User: How can a small binder grip a mostly helical site where hydrophobic side chains lie among hydroxyl groups and long, positively charged residues? The target is a nucleic acid-binding protein from Streptomyces, or possibly one domain of it.

Target sequence: MADTPPFPDDLIETQQRLHQARAEYTALCRALPWSVEPLPGWPGAAHPHTGEVTGGREASPGYTPEEEAEERRLWDLVRELSVAVSTHPYWAALEKDAGLVKARMELKKHPKAQPDAASAAGGGAE

Starting minibinder: QSFLSEDEYRMLARLMGKENVDKLYKYFIKLLLKGTEDFAEDYYKFAEENGISEDEATAFLVYAN

Co-folded model of the target and the binder:
């Protein structure tokens, strides 16, 4: 009997924005140097029998000021959106039982809350 | 039954330790069922009290949502 009322459009939008921002943050992190501050790299060690070099790392130039600002912006956005989803008034109207937990899980996986393939992929699909 | 996929749980456990992930998971459920006005304040205070950094607590929240 504890049917889940429909999710409000603004809650679905907030969840979609969260998934989108998380995807953008992940893409940024893949492009960033491995350290925030400039750090020297180190050479790998050659395997004594094969000569294969492993375990090394290239020097990191650190983040540029622009990269640092964008990383902070996206992280703060993801945090803000996560809190906004968790504190949305929709949840306050539900019975405080297992149905509420199930509704949260349903929102997370809601088809309309997923990143749009065109916008999430950075619009590279033509 | 979990907010976290097995891969997400494993990633968070590598970041902050499985004991901390389990603490945050249980507390997150408690806050959802309590319906607190000050979710963010209560959540991050709990993390601080348990030695979990703000960034670690944020990572959990991001993947739990």
């Amino acid at each position: 009997m504890a049917d889940t009322p429909p999710f409000p459009d603004d809650l679905i939008e907030t969840q979609q924005r969260l998934h989108q921002a998380r995807a953008e943050y992940t893409a940024l992190c893949r492009a960033l140097p491995w350290s925030v501050e400039p750090l020297p790299g180190w050479p790998g060690a050659a395997h004594p029998h094969t000569g294969e070099v492993t375990g090394g790392r290239e020097a990191s130039p650190g983040y540029t000021p622009e990269e640092e600002a964008e990383e902070r912006r996206l992280w703060d956005l993801v945090r803000e959106l996560s809190v906004a989803v968790s504190t949305h008034p929709y949840w306050a109207a539900l019975e405080k039982d297992a149905g509420l937990v199930k509704a949260r899980m349903e929102l997370k996986k809601h088809p309309k809350a997923q990143p749009d393939a065109a916008s999430a992929a950075g619009g590279g699909a033509e | 039954q979990s907010f976290l996929s097995e891969d997400e749980y494993r990633m968070l456990a590598r970041l902050m330790g499985k004991e901390n992930v389990d603490k945050l998971y249980k507390y997150f459920i408690k806050l959802l069922l309590k319906g607190t006005e000050d979710f963010a304040e209560d959540y991050y205070k709990f993390a601080e009290e348990n030695g979990i950094s703000e960034d670690e607590a944020t990572a959990f929240l991001v993947y739990a949502n």

Reply: It has to cover the hydrophobic surface while leaving polar groups with a partner or access to water. Every structure and outcome here comes from a computed prediction of the interface, not from measurement. Substitutions are always in the binder, and each design is built on and compared with the template, the best design so far.

User: What does F28Y/E37K/F39L do to the starting binder?

Reply: It ranks better and becomes the template. In helix 2, F28 only grazes target S86 and R104, whereas Y28 packs against S86 and hydrogen bonds to R104, so a hydroxyl may suit this polar patch. In helix 3, the smaller L39 keeps the contact with target T87 but gives up S86. Loop position 37 makes no steady contact either way, and binder N65 loses a hydrogen bond to the backbone of target S82. No substitution can be credited alone.

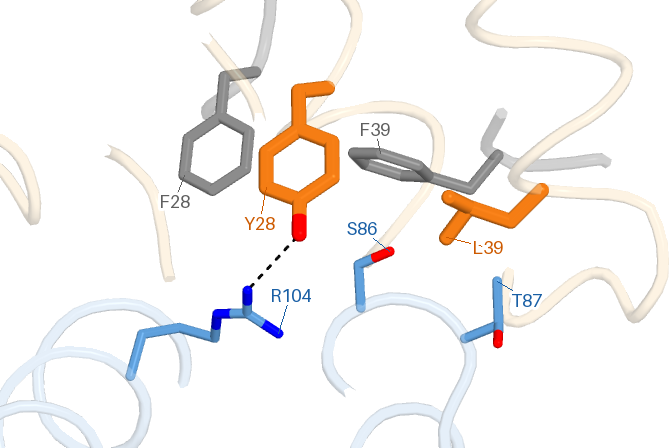
F28Y and F39L near target S86, T87 and R104, with old side chains gray, new ones orange and target residues blue. Dashes in these pictures mark polar contacts in a single prediction; the text counts only contacts that most of the models share.

User: And S2H/L32I/Y63A?

Reply: This design ranks far better, so all three substitutions carry forward. In helix 4, A63 gives up the tyrosine's packing against target R22 but keeps the backbone hydrogen bond to target K108, which needs no large side chain. Like their predecessors, I32 in helix 2 rests on target R104 and loop residue H2 brushes target M105. Binder L33 shifts from target K96 to V101, and binder Y28 loses its bond to R104. Better hydrophobic seating may contribute, though the contacts hardly explain so large a gain.

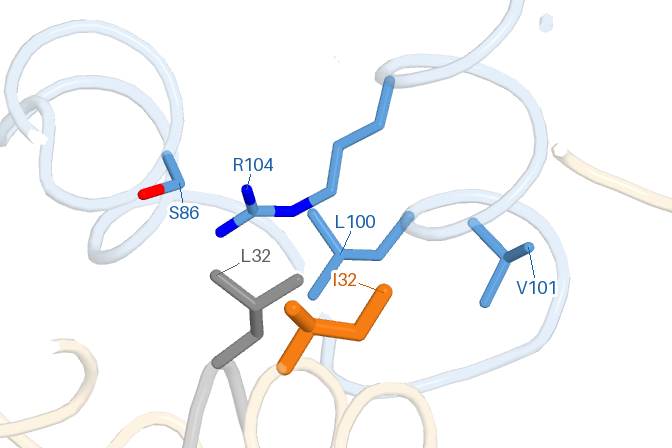
L32I beside target L100, V101 and R104.

User: How does I29A/L39V/D55L fare?

Reply: It ranks far worse, and the template stays. No reliable pose is predicted, so only the old contacts offer clues: I29 in helix 2 skims target V101, L39 meets target T87, and D55 in helix 4 hydrogen bonds to target W75. Alanine and valine have less reach, and a leucine side chain cannot hydrogen bond.

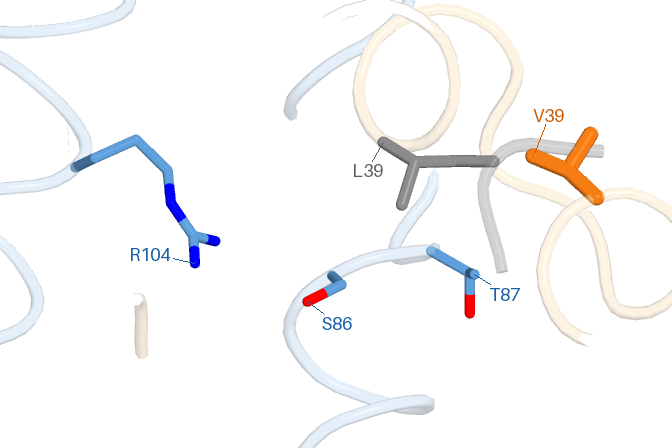
L39V near target S86, T87 and R104.

User: What about H2N/E8Q/L33V?

Reply: That ranks far worse too. E8 in helix 1 forms salt bridges with target R22 and K108, while neutral Q8 scarcely reaches K108. L33 in helix 2 lies against target D97 and V101, but the shorter V33 only grazes target L100. Position 2 stays marginal. Lost charge and lost reach are both plausible causes.

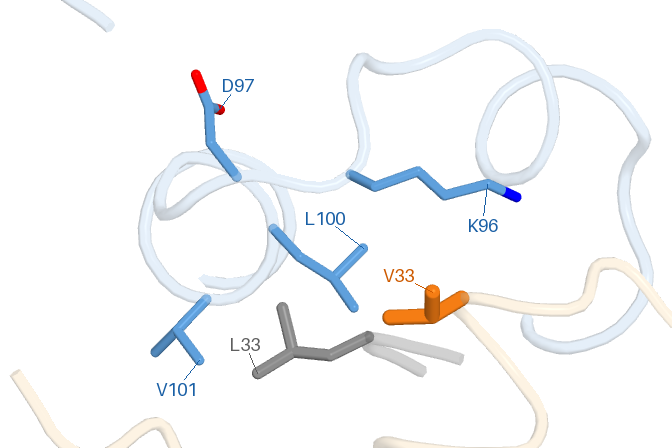
L33V among target K96, D97, L100 and V101.

User: What happens with K30Y/T36S?

Reply: The design ranks better and is the new template. Neither position 30 in helix 2 nor loop position 36 touches the target steadily, before or after. Binder Y28 gains packing against target S86 relative to the previous template, which suggests an indirect effect, but the cause is unclear.

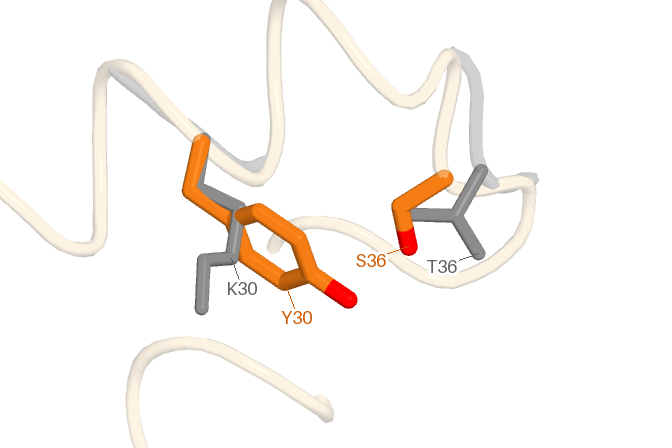
K30Y and T36S, with no target residue close enough to draw.

User: How does H2F/I29Q/D55E compare?

Reply: It ranks far worse. In this template H2 packs against target M105 and I29 against target V101; F2 only brushes M105, and polar Q29 has no steady contact. The longer E55 leans on target W75 instead of hydrogen bonding to it, so keeping the charge does not keep the interaction. Binder F3 also slips off target R104.

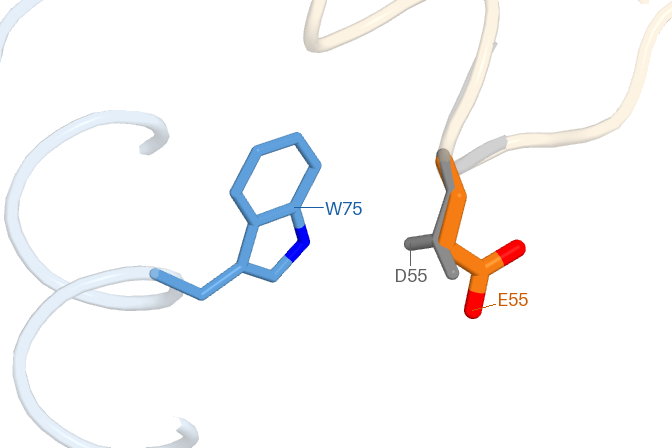
D55E beside target W75.

User: And F3M/Y44E/A64Y?

Reply: The ranking is far worse. Loop residue M3 retains the contacts of F3, packing against target V101, R104 and M105 with a backbone hydrogen bond to K108, though a flexible chain may fill the space less well than a ring. In helix 3, E44 loses the tyrosine's faint touch on target R79 and V83, while Y64 in helix 4 stays peripheral. Binder L33 moves from target D97 and V101 to K96, and binder L61 leaves target S82.

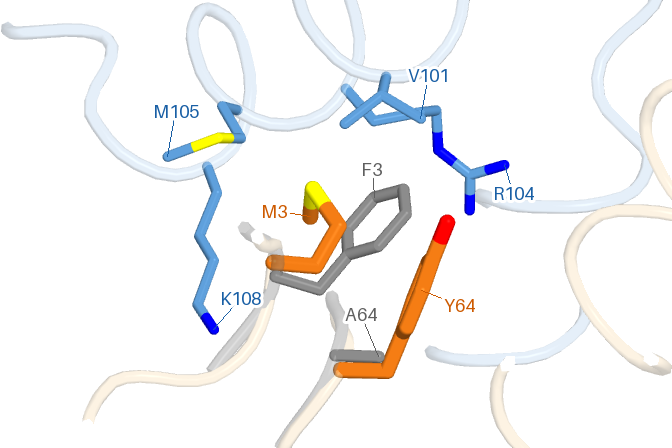
F3M and A64Y with target V101, R104, M105 and K108.

User: What comes of I32M/V62I?

Reply: Conservative as it looks, it ranks far worse. I32 sits against target L100 and R104, whereas M32 meets target W91 and L100. In helix 4, I62 keeps the valine's contacts with target R22 and V78 and adds W75. Binder I29 and L33 both come off target V101, however, and binder E8 loses its bridge to R22. The longer side chains may displace the binder.

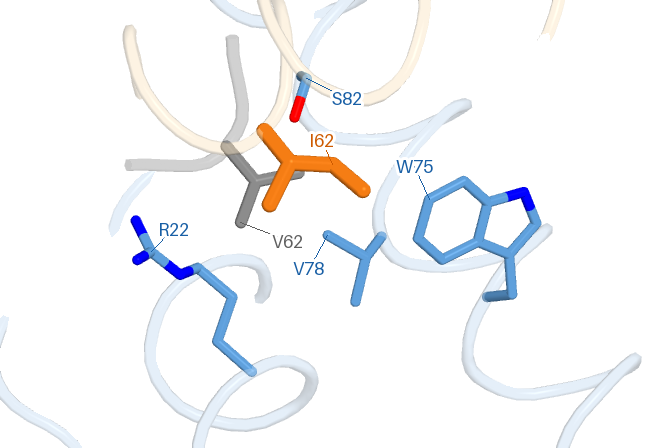
V62I near target R22, W75, V78 and S82.

User: Where does F3M/I32Q/N65L land?

Reply: It ranks far worse, with no dependable pose. The design removes the F3 ring and puts a polar amide where I32 meets target L100. It also replaces terminal N65, which packs against target V85 and makes a backbone hydrogen bond to target Q15. Any of these could matter.

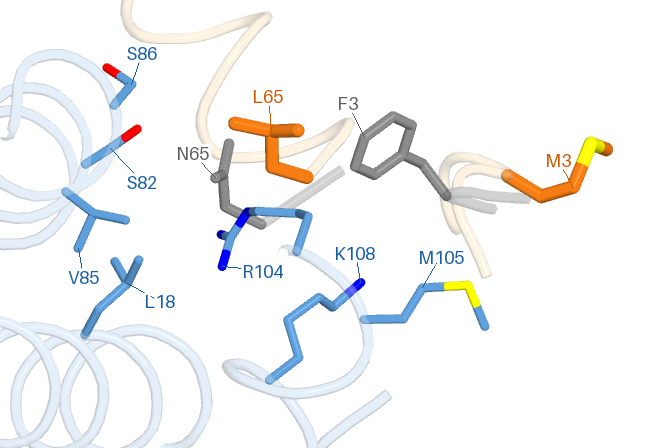
N65L and F3M with target L18, V85, R104 and M105.

User: What about L61I/A63L/A64L?

Reply: These helix 4 substitutions rank far worse together. L61 packs against target S82 and V83, but I61, branched closer to the backbone, only skims target S82 and S86. The new leucines merely retain the alanines' contacts with target K108. Binder I29 and I32 lose target V101 and L100, respectively, and new hydrogen bonds from binder Y28 and N65 apparently fail to compensate.

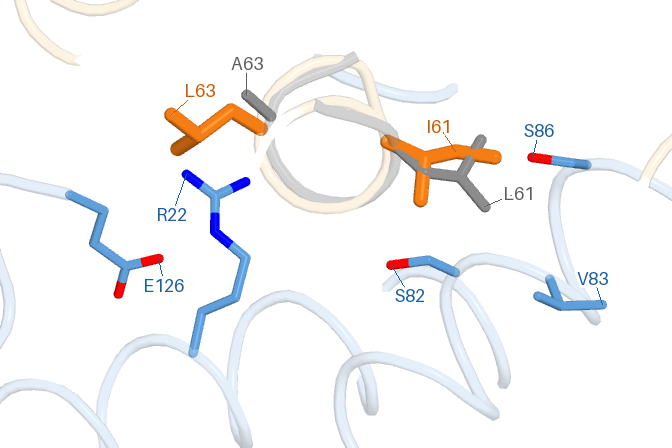
L61I and A63L near target R22, S82, V83 and S86.

User: And I32V/A40V/N65H?

Reply: Again the design ranks far worse. V32 still meets target L100 and R104, V40 in helix 3 still meets target V83, and H65 keeps target Q15 and V85 while adding S86. The trouble may lie elsewhere: binder E8 loses its bridge to target R22, and binder Y28 and L61 stop packing against S86 and V83, respectively.

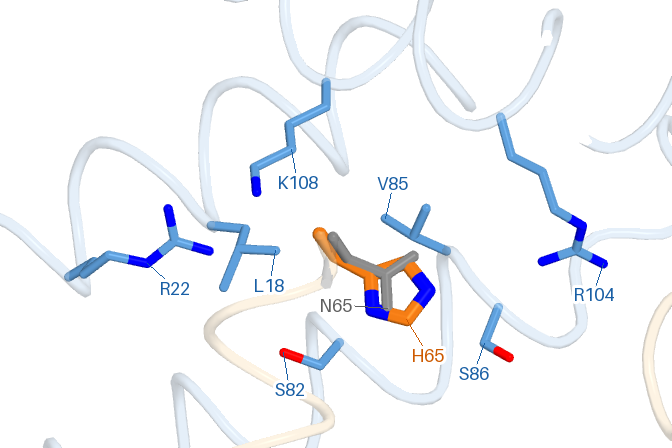
N65H among target L18, S82, V85 and S86.

User: How does Y28N/E54D/N65Y do?

Reply: It ranks far worse and cannot be placed with confidence. N28 lacks the ring that rests on target S86, and Y65 may be too bulky for the asparagine's place beside target V85. E54 in helix 4 has no steady contact to lose in the template.

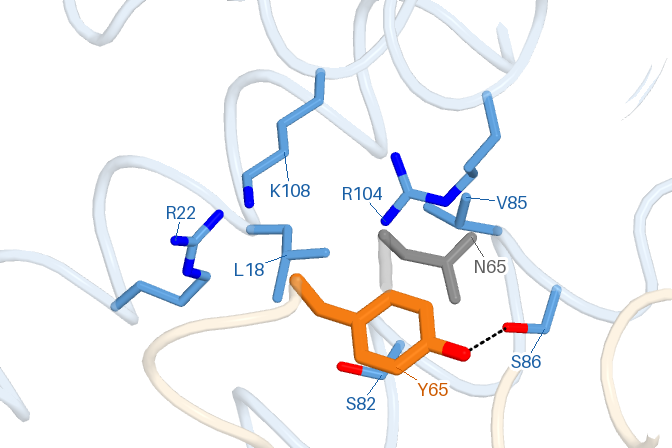
N65Y among target L18, S82, V85 and S86.

User: What does E8G/L33V/A59V give?

Reply: A far worse ranking. G8 loses the salt bridges to target R22 and K108, and glycine may also loosen helix 1. V33 again trades packing against target D97 and V101 for a light touch on L100. In helix 4, V59 settles against target W75, which alanine only grazes, but that gain seems insufficient.

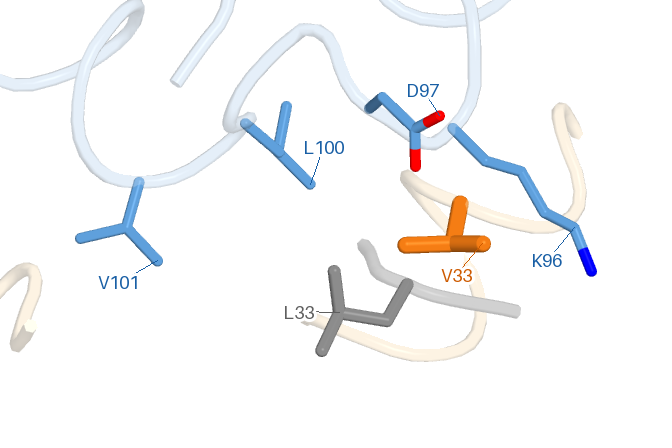
L33V beside target K96, D97, L100 and V101.

User: And A40L/T58Q?

Reply: The pair ranks far worse, leaving the pose uncertain. In the template, A40 fits against target V83, and T58 in helix 4 against target W75 and R79. Both replacements are longer and could crowd these close contacts.

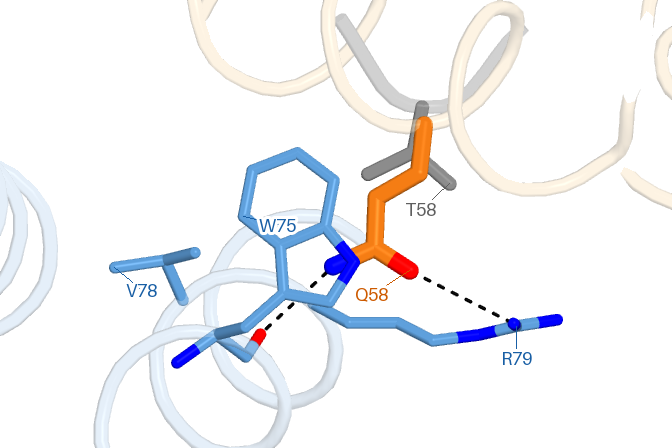
T58Q near target W75, V78 and R79.

User: What is the effect of H2M/G35D/L39Y?

Reply: It ranks far worse, and no trustworthy pose emerges. H2 and L39 pack against target M105 and T87 in the template, while loop residue G35 just reaches target K96. Aspartate might restrict that loop despite the nearby positive charge, and tyrosine might overfill the leucine's place.

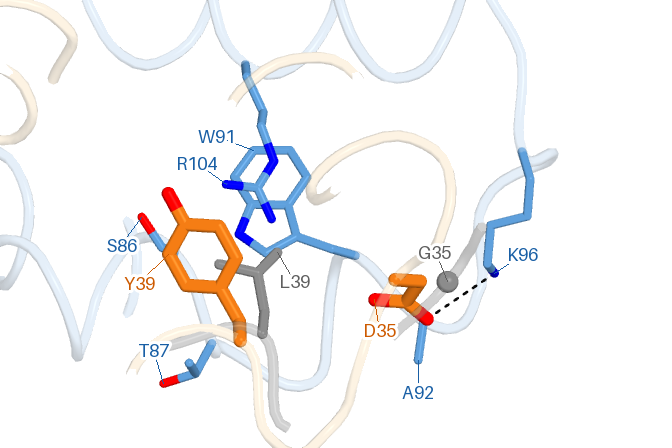
L39Y and G35D with target T87, W91 and K96.

User: How about L33Y/T58A/V62Y?

Reply: This design also ranks far worse, without a reliable pose. Large rings replace L33, by target D97 and V101, and V62, by target R22 and V78, while alanine shortens the side chain facing target W75 and R79. Crowding and lost packing are both possible.

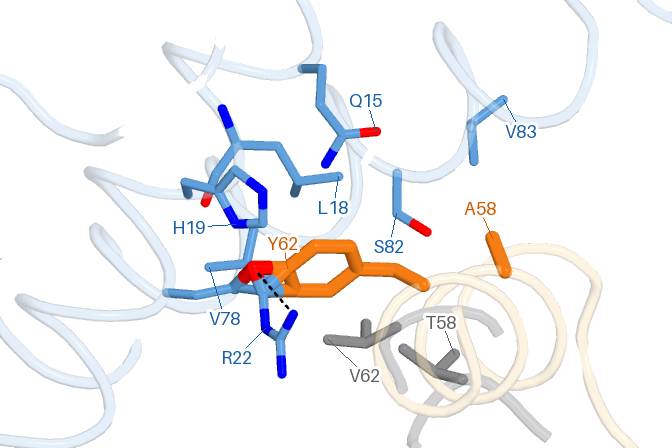
V62Y and T58A near target R22, V78 and S82.

User: Which design is best overall?

Reply: The template carrying S2H/F28Y/K30Y/L32I/T36S/E37K/F39L/Y63A, which ranks far better than the start and has a confidently predicted interface.

Final sequence: QHFLSEDEYRMLARLMGKENVDKLYKYYIYLILKGSKDLAEDYYKFAEENGISEDEATAFLVAAN

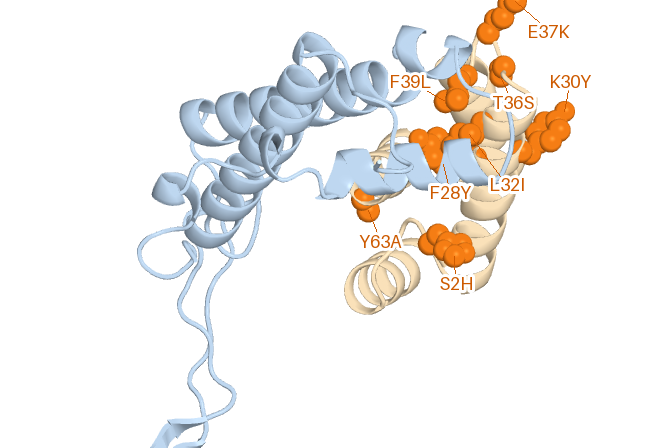
The final complex, with the target pale blue, the binder pale orange and side chains that differ from the start as orange spheres.

User: So what does this target want from a binder?

Reply: The predictions favor hydrophobic cover for target L100, V101, R104 and M105, supplied by the binder's aromatic F3 and aliphatic I29, I32 and L33, with H2 at the edge. Along the target helix from W75 to T87, they favor the binder's Y28 ring, leucines at 39 and 61, and compact A40, T58, V62 and N65. The polar anchors are binder E8, pairing with target R22 and K108, and binder D55, hydrogen bonding to target W75. Backbone hydrogen bonds reach target Q15, R22 and K108, and alanine suffices for that role at binder position 63.

Designs rank worse when they remove the charge at binder position 8, shorten 33, make 29 or 32 polar, or enlarge 40, 62 or 65. Because the substitutions come in groups, each of these cautions is an inference, but together the predictions favor closely fitted side chains over added bulk.